# Substitutions in a nanobody against a DsrE/DsrF-like protein

The nanobody covered a patch of a bacterial DsrE/DsrF-like family protein where strands and helices meet, with hydrophobic side chains bordered by charged residues and exposed backbone. All structures and outcomes described here were computed, and remain plausible predictions that no experiment has checked.

Target sequence: MTTKPKDGVFIHVSRGAESAQRVLMALTLAEKMSENKDVLLFFDIKGVEVPLKDAESIELKSFESSQTLLTRLIEKGVSICICPMCLKAADLTPESLLPGVRLAEKEAFFEFTQGRILSLDY

Starting nanobody: EVQLVESGGGLVQPGRSLTLSCAASGFTSDIDYMGWYRQAPGKQRELVAAIVRESPTYADSVKGRFTISRDNAKNSIYLQMNSLRPEDTALYYCAAKDTASNYRLYWGQGTQVTVSS

In silico complex, binder last:
């Protein structure tokens, strides 16, 4: 039993394609930080439009696309969760999510945020 | 206590095969991610293969040669490595997380694979 978890990185994304560079920077940093840290990506508000099966890939010069970044994050087991209320408000269901993306759960969220957490908001 | 235990590594000649196993214990819910990573000396750890829920995925460098599989009843994952090359030499790690997780990935200790004449 571990009484002190590893330091974690919490990356919050409330923006979608209308703020392409913010989204892509958040995804890029999540991947880089996941090399040595536990990373949790959390999408709410307009961000719920990003980690969907049918979402258009977000493109910007000098960045890898959101589709490429999300695919690699999921394959690496980086935890990606989405606000259930915001998903519902957008008339979407969990079946709309990329495989590997989960609904945010209160207790798991509290468990992640124990210990020292770097919080980054985009 | 969550434990991941890798086994099956060893020294083999190029062109031969090995099967790696990873046994998971101590998870309190279903495992929905399991993966194999490897790290060669002086290089970054890289993903080799993973099962995301039920779907396998592979790094380009191992496609067609390696096959990942799992036994859900035993919470075990296997990596069949065929046509091994010297470039596959590395410490191979198992990683997993479950559905009721604290969003954190658990790691094993690693098993060494050495491909040499």
């Amino acid at each position: 039993m571990t009484t002190k978890p590893k330091d974690g990185v919490f990356i919050h994304v409330s923006r979608g394609a209308e703020s392409a560079q913010r989204v892509l920077m958040a995804l890029t940093l999540a991947e880089k930080m996941s090399e040595n840290k536990d990373v949790l990506l959390f999408f709410d508000i307009k961000g719920v439009e990003v980690p969907l099966k049918d979402a258009e890939s977000i493109e910007l010069k000098s960045f890898e696309s959101s589709q490429t970044l999300l695919t690699r994050l999921i394959e690496k087991g980086v935890s990606i969760c989405i606000c259930p209320m915001c998903l519902k408000a957008a008339d979407l269901t969990p079946e709309s999510l990329l495989p590997g993306v989960r609904l945010a759960e209160k207790e798991a969220f509290f468990e992640f945020t124990q210990g020292r957490i770097l919080s980054l908001d985009y | 206590e969550v434990q991941l235990v890798e086994s099956g590594g060893g020294l083999v000649q190029p062109g031969r095969s090995l099967t790696l196993s990873c046994a998971a214990s101590g998870f309190t819910s279903d495992i929905d991610y399991m993966g194999w990573y490897r790290q060669a000396p002086g290089k970054q750890r890289e993903l080799v293969a993973a099962i995301v829920r039920e779907s396998p995925t592979y790094a380009d460098s191992v496609k067609g040669r390696f096959t990942i599989s799992r036994d859900n009843a035993k919470n075990s994952i296997y990596l069949q490595m065929n046509s091994l090359r010297p470039e596959d030499t590395a410490l191979y790690y198992c990683a997993a997380k479950d559905t009721a997780s604290n969003y954190r990935l658990y790691w094993g200790q690693g098993t060494q694979v050495t491909v040499s004449s």

The binder's CDR3 lay against the target strands bearing Leu40 and Ser79 and the helix bearing Phe112. CDR1, CDR2 and nearby framework residues gathered around target Ile74 to Gly77. Numbering is sequential along each chain and follows no antibody scheme.

## Trial 1: Arg104Ser

Arg104, in CDR3, formed a salt bridge with target Asp38, lay against Phe112, and hydrogen-bonded to the backbone of Lys6 and Phe112. Serine was predicted to weaken binding relative to the starting design. It managed only a hydrogen bond to Asp38, and contacts shifted elsewhere. Its short, neutral side chain probably could not replace arginine's reach and charge.

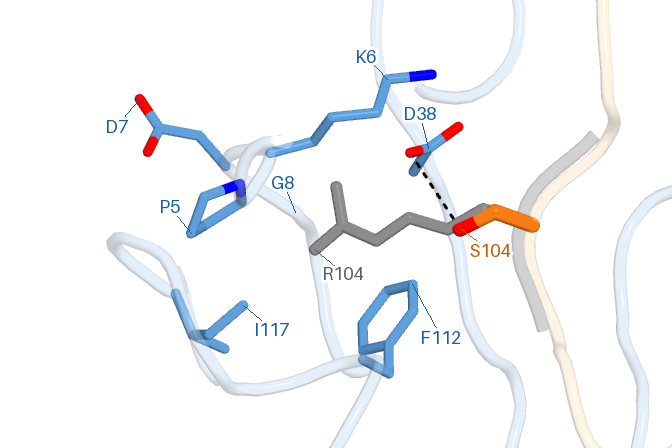
Arg104Ser, with the old side chain in gray, the new one in orange, and target residues including Lys6, Asp38 and Phe112 in blue. In every panel, a dashed line is a polar contact in that particular model; the text follows the consensus of the predictions, so the two can differ.

## Trial 2: Tyr103Gly

The neighboring Tyr103 nestled among target Leu40, Ser79, Cys81, Ala108, Phe109 and Phe112, and hydrogen-bonded to the Glu105 backbone. With glycine, predicted affinity fell. Only the main-chain hydrogen bond to Ser79 survived, presumably leaving a largely hydrophobic pocket empty.

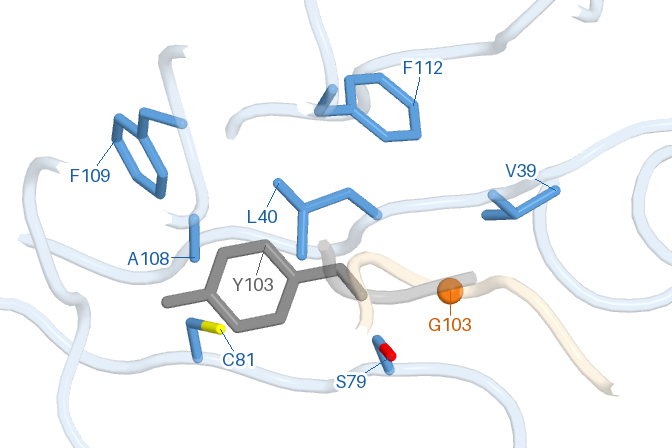
Tyr103Gly among target Leu40, Cys81, Phe109 and Phe112.

## Trial 3: Lys97Tyr + Thr99Ser + Arg104Lys

In CDR3, Lys97 hydrogen-bonded to target Ser79 and the Gly77 backbone, Thr99 grazed target Arg102 and Glu105, and Arg104 paired with target Asp38. Predicted binding was greatly reduced. The variant could not be placed reliably on the target, so neither a particular contact nor a single substitution could be blamed.

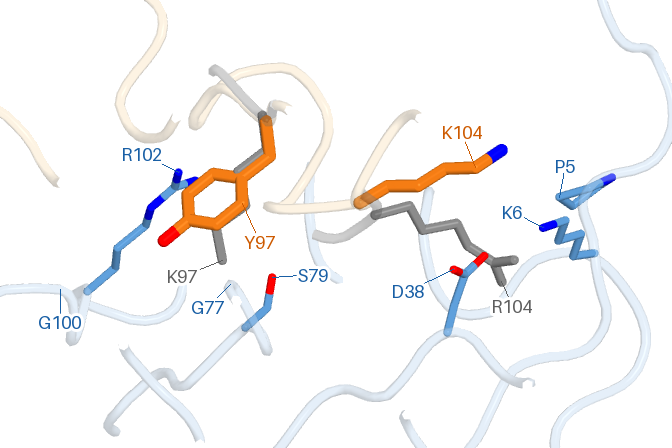
Lys97Tyr and Arg104Lys, overlaid on the earlier pose, near target Asp38, Gly77 and Ser79.

## Trial 4: Val52Gln

Val52, in CDR2, rested against target Ile74. The glutamine variant was expected to be a weaker binder. It still touched Ile74 and also reached target Gly100, while binder Thr57 lost its hydrogen bond to target Glu75. A longer, polar side chain may have suited this hydrophobic spot less well.

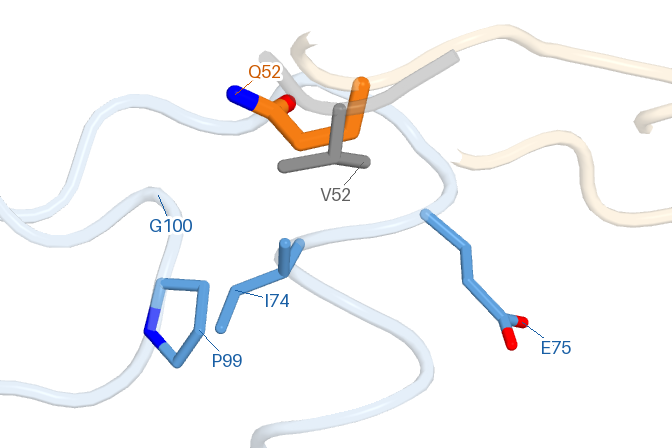
Val52Gln beside target Ile74, Glu75 and Gly100.

## Trial 5: Ala100Lys

Ala100, in CDR3, had no lasting contact with the target. Lysine was predicted to strengthen binding, and this variant replaced the starting design as the running best. The new side chain only brushed target Glu105 and Ala108, which explains little, although attraction to the nearby glutamate may have helped.

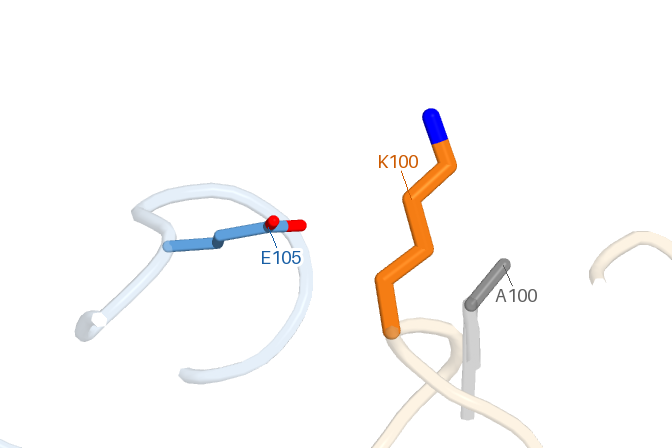
Ala100Lys near target Glu105.

## Trial 6: Lys97Arg + Asp98Asn + Ser101Thr

Binder Lys97 now hydrogen-bonded to target Ser79 and the backbone of Gly77 and Val78. Further along CDR3, Asp98 made no steady contact and Ser101 skimmed target Ala108. Predicted affinity rose, and all three substitutions were carried forward.

Arg97 kept the bonds to Gly77 and Ser79 but not Val78, Asn98 stayed free of the target, and Thr101 settled against target Glu107. Binder Leu47 gained contact with target Lys76, while binder Asn102 eased away from target Glu111. The new packing or the removal of a negative charge near an acidic helix could have helped, but the effects were not separated.

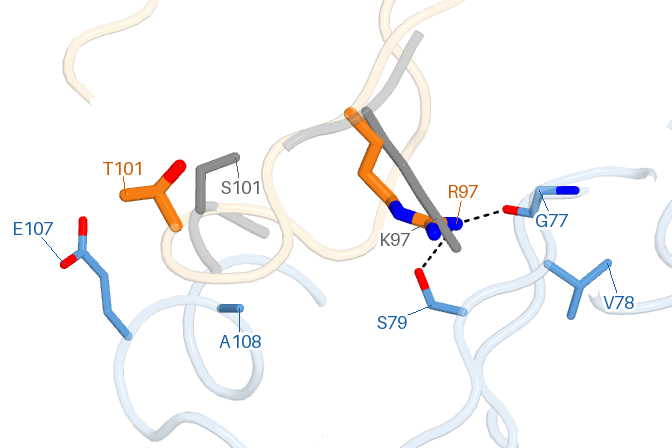
Lys97Arg and Ser101Thr with target Gly77, Ser79 and Glu107.

## Trial 7: Arg53Asp

Arg53, in CDR2, had no consistent partner on the target. Aspartate improved predicted binding and joined the running best. It formed a salt bridge with target Arg102 and a hydrogen bond to the target's Gly100 backbone. Reversing the charge probably turned an unfavorable neighbor for that arginine into a complementary one.

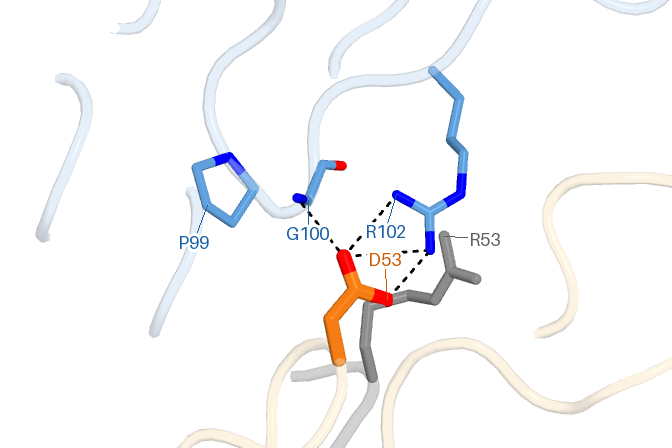
Arg53Asp beside target Pro99, Gly100 and Arg102.

## Trial 8: Tyr33Phe

Tyr33, in CDR1, lay across target Glu75, Lys76 and Gly77 and hydrogen-bonded to the Glu75 backbone. Removing its hydroxyl was predicted to weaken binding. Phenylalanine stayed against Lys76 and Gly77 but lost Glu75, and binder Thr57 also lost its hydrogen bond to that glutamate. The hydroxyl likely anchored the ring at the end of this helix.

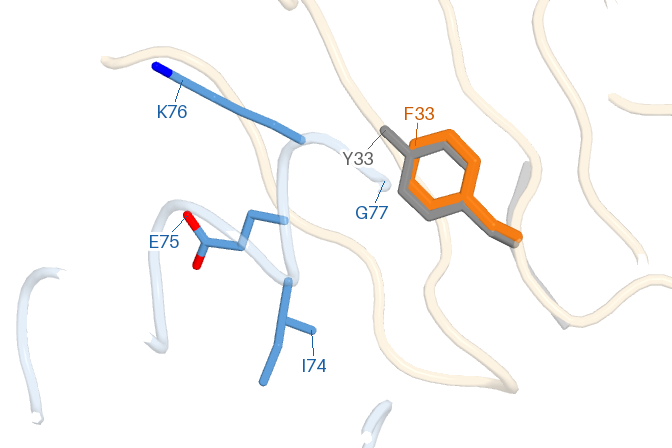
Tyr33Phe against target Glu75, Lys76 and Gly77.

## Trial 9: Tyr33Leu + Asp53Glu + Arg104Leu

These substitutions involved all three CDRs: Tyr33 covered target Glu75 to Gly77, while Asp53 and Arg104 paired with target Arg102 and Asp38, respectively. Predicted affinity fell sharply, and no dependable binding mode emerged. Disturbing several anchors together may have been too much, though their individual shares are unknown.

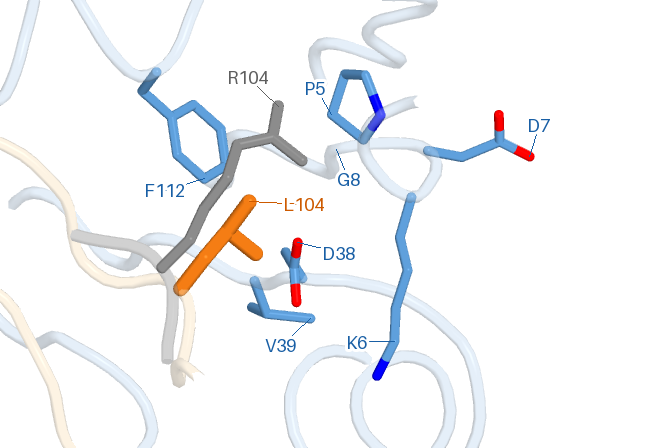
Arg104Leu, superposed on the earlier pose, near target Lys6, Asp38 and Phe112.

## Trial 10: Arg104Lys

Besides pairing with target Asp38, binder Arg104 now hydrogen-bonded to the target backbone at Lys6, Phe112 and Gln114. Lysine reduced predicted binding. It remained against Asp38 and Phe112 but made neither the salt bridge nor the hydrogen bonds. Positive charge alone was apparently insufficient without the flat guanidinium group, which donates hydrogen bonds in several directions.

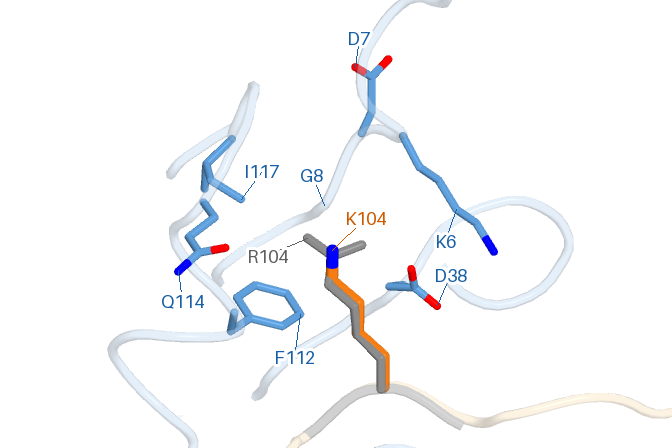
Arg104Lys with target Lys6, Asp38, Phe112 and Gln114.

## Trial 11: Tyr33Pro

Binder Tyr33 engaged the helix end at target Glu75 to Gly77 through both ring and hydroxyl. The proline variant was expected to be a far weaker binder, and its position on the target was uncertain. Proline offers neither feature and may also have distorted CDR1.

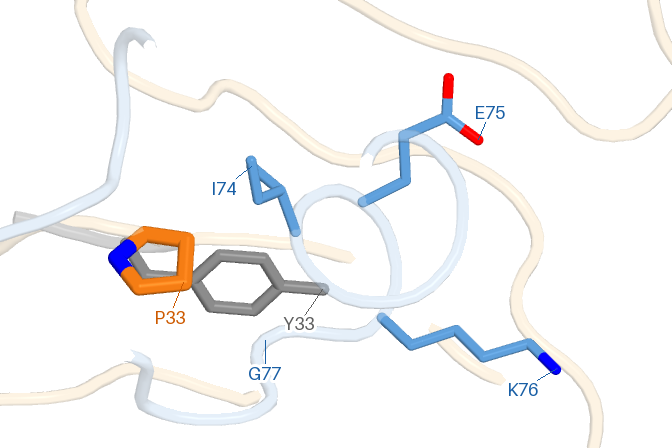
Tyr33Pro, overlaid on the earlier pose, beside target Ile74 to Gly77.

## Trial 12: Asp53Glu + Arg97Tyr + Arg104Lys

Binder Asp53 paired with target Arg102, Arg97 bonded to target Gly77 and Ser79, and Arg104 held target Asp38. The combination was predicted to weaken binding severely and gave no trustworthy complex to inspect. Arg104Lys had been unfavorable alone, and the larger loss suggested an added cost from one or both of the others.

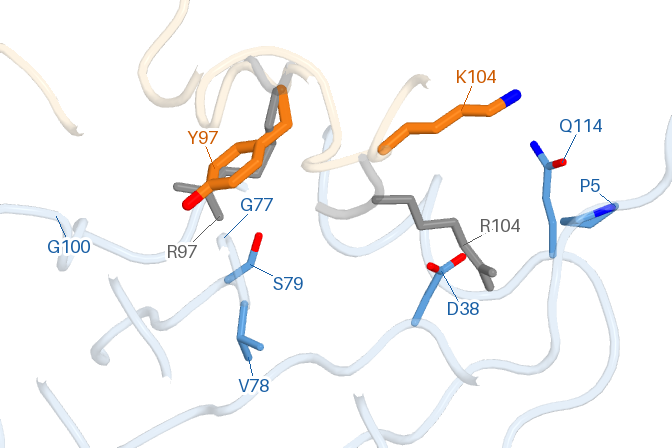
Arg97Tyr and Arg104Lys, placed on the earlier pose, near target Asp38, Gly77 and Ser79.

## Trial 13: Asp53Asn + Tyr103Ile + Arg104Gln

Binder Asp53 and Arg104 made salt bridges to target Arg102 and Asp38, and Tyr103 filled the hydrophobic pocket. Predicted affinity dropped steeply.

Asn53 merely grazed target Pro99 and Gly100, and Gln104 touched Asp38 without a salt bridge. Ile103 kept part of the pocket but missed target Cys81, Phe109 and Glu105. Binder Thr101 also left target Glu107. New contacts, from binder Gln44 to target Glu35 and binder Leu105 to target Gly77, apparently could not offset the combined losses.

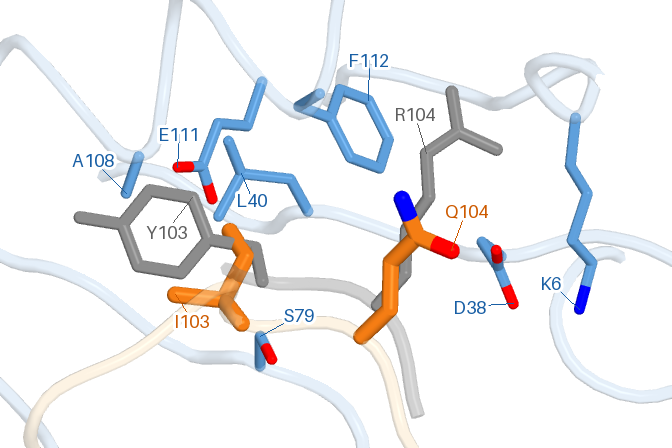
Tyr103Ile and Arg104Gln with target Asp38, Leu40, Ala108 and Phe112.

## Trial 14: Thr57Val

Thr57, in CDR2, touched target Glu75 and hydrogen-bonded to it. With valine, predicted binding was essentially unchanged, and the running best kept threonine. The similarly shaped valine preserved the packing without the hydrogen bond. That bond therefore seemed to contribute little, making it an unlikely explanation for trials 4 and 8.

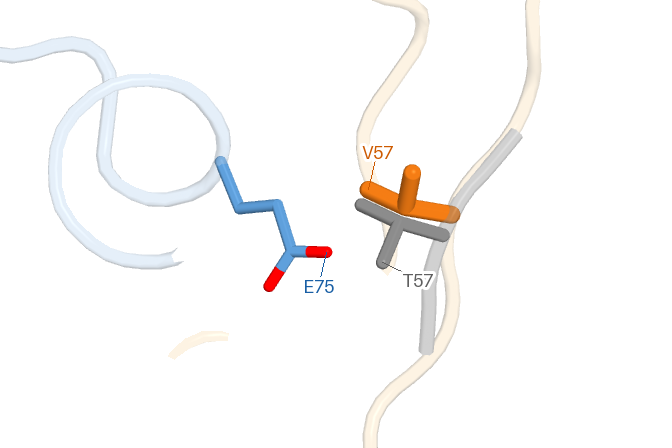
Thr57Val beside target Glu75.

## Trial 15: Arg104Tyr

Binder Arg104 linked target Asp38 with the backbone of Lys6, Phe112 and Gln114. Tyrosine lowered predicted affinity. It lay against target Lys6, Asp38 and Glu111 and hydrogen-bonded to Glu111, probably a poor exchange for the salt bridge and backbone bonds.

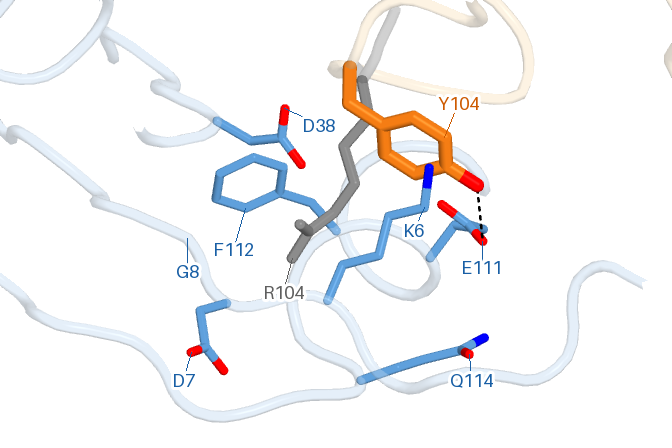
Arg104Tyr among target Lys6, Asp38, Glu111 and Phe112.

## Trial 16: Val52Ser + Asn102Arg + Arg104Tyr

Binder Val52 rested on target Ile74, Asn102 lightly touched target Ala108 and Glu111, and Arg104 occupied the site around target Asp38. This variant was expected to bind much more weakly, and no convincing arrangement of the complex was found. Arg104Tyr probably contributed, but the other substitutions were never tested alone.

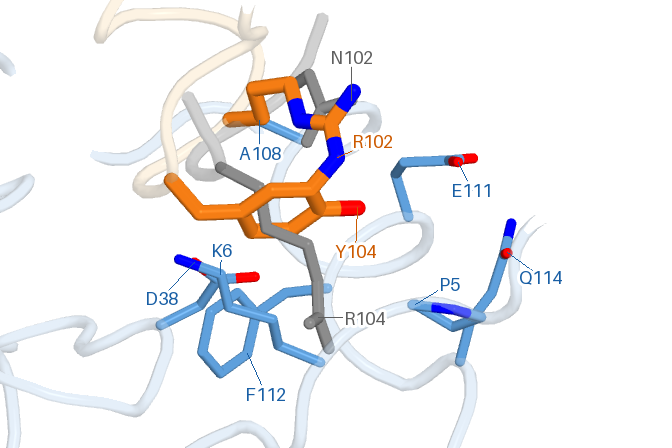
Asn102Arg and Arg104Tyr, superposed on the earlier pose, near target Asp38, Ala108 and Glu111.

## Trial 17: Thr101Asn

Binder Thr101 sat against target Glu107. Asparagine left predicted affinity about the same and was not carried forward. It hydrogen-bonded to Glu107, while binder Thr99 gained contact with target Arg102, suggesting a roughly even trade.

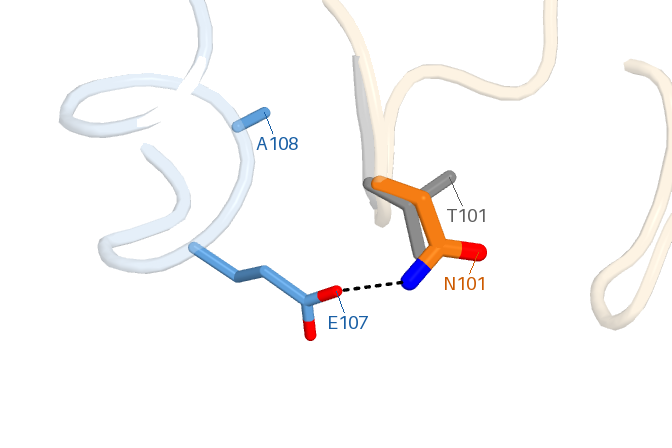
Thr101Asn beside target Glu107 and Ala108.

## Trial 18: Tyr103Met

Binder Tyr103 filled the pocket between target Leu40 and Phe109 and bonded to the Glu105 backbone. Methionine was predicted to weaken binding. It touched the same pocket residues and kept the main-chain bond to target Ser79, but lost the bond to Glu105. As with glycine, the missing rigid ring, the missing hydroxyl or both may have mattered.

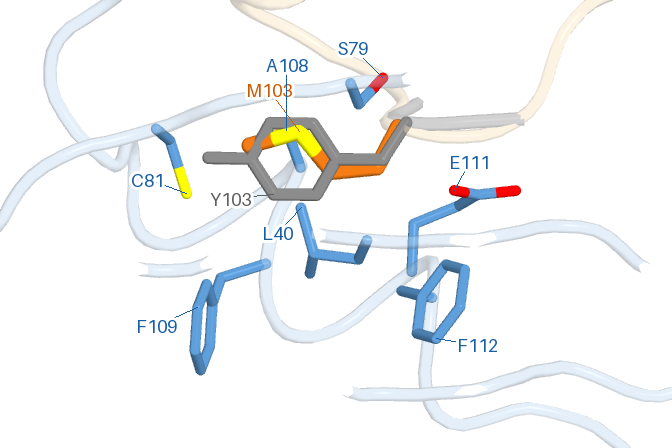
Tyr103Met among target Leu40, Ser79, Cys81, Phe109 and Phe112.

## The overall best: Arg53Asp + Lys97Arg + Asp98Asn + Ala100Lys + Ser101Thr

The best design came from trial 7 and included the substitutions of trials 5 and 6. It was predicted to bind far more strongly than the start, with a confidently modelled interface. In that model, binder Lys100 formed a salt bridge with target Glu105, supporting the attraction suspected in trial 5.

Final nanobody: EVQLVESGGGLVQPGRSLTLSCAASGFTSDIDYMGWYRQAPGKQRELVAAIVDESPTYADSVKGRFTISRDNAKNSIYLQMNSLRPEDTALYYCAARNTKTNYRLYWGQGTQVTVSS

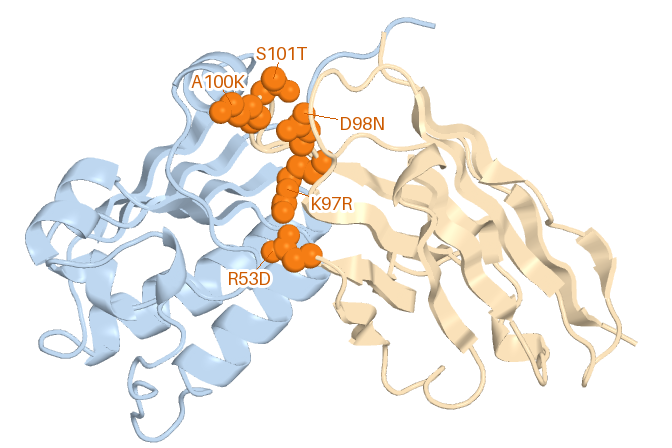
The final complex, with the target in pale blue, the binder in pale orange, and side chains that differ from the start as orange spheres.

## What this target wants from a binder

The predictions favored an interface carried by binder Tyr103 in the hydrophobic pocket, Arg104 between target Asp38 and the surrounding backbone, and Tyr33 at the helix end near target Glu75. Every replacement tried at these positions reduced predicted binding, even the conservative Tyr33Phe and Arg104Lys.

Around those anchors, the predictions favored complementary charges: aspartate at binder position 53 facing target Arg102, and lysine at 100 facing target Glu105. Compact, hydrophobic valine was preferred to glutamine at binder position 52. A long hydrogen-bond donor appeared to suit 97, although that position changed only in combinations. Positions 57 and 101 were more tolerant, accepting valine and asparagine, respectively.

On this evidence, a designer should avoid emptying the pocket, putting a positive charge opposite target Arg102, or giving up the anchors' hydrogen bonds to the target backbone.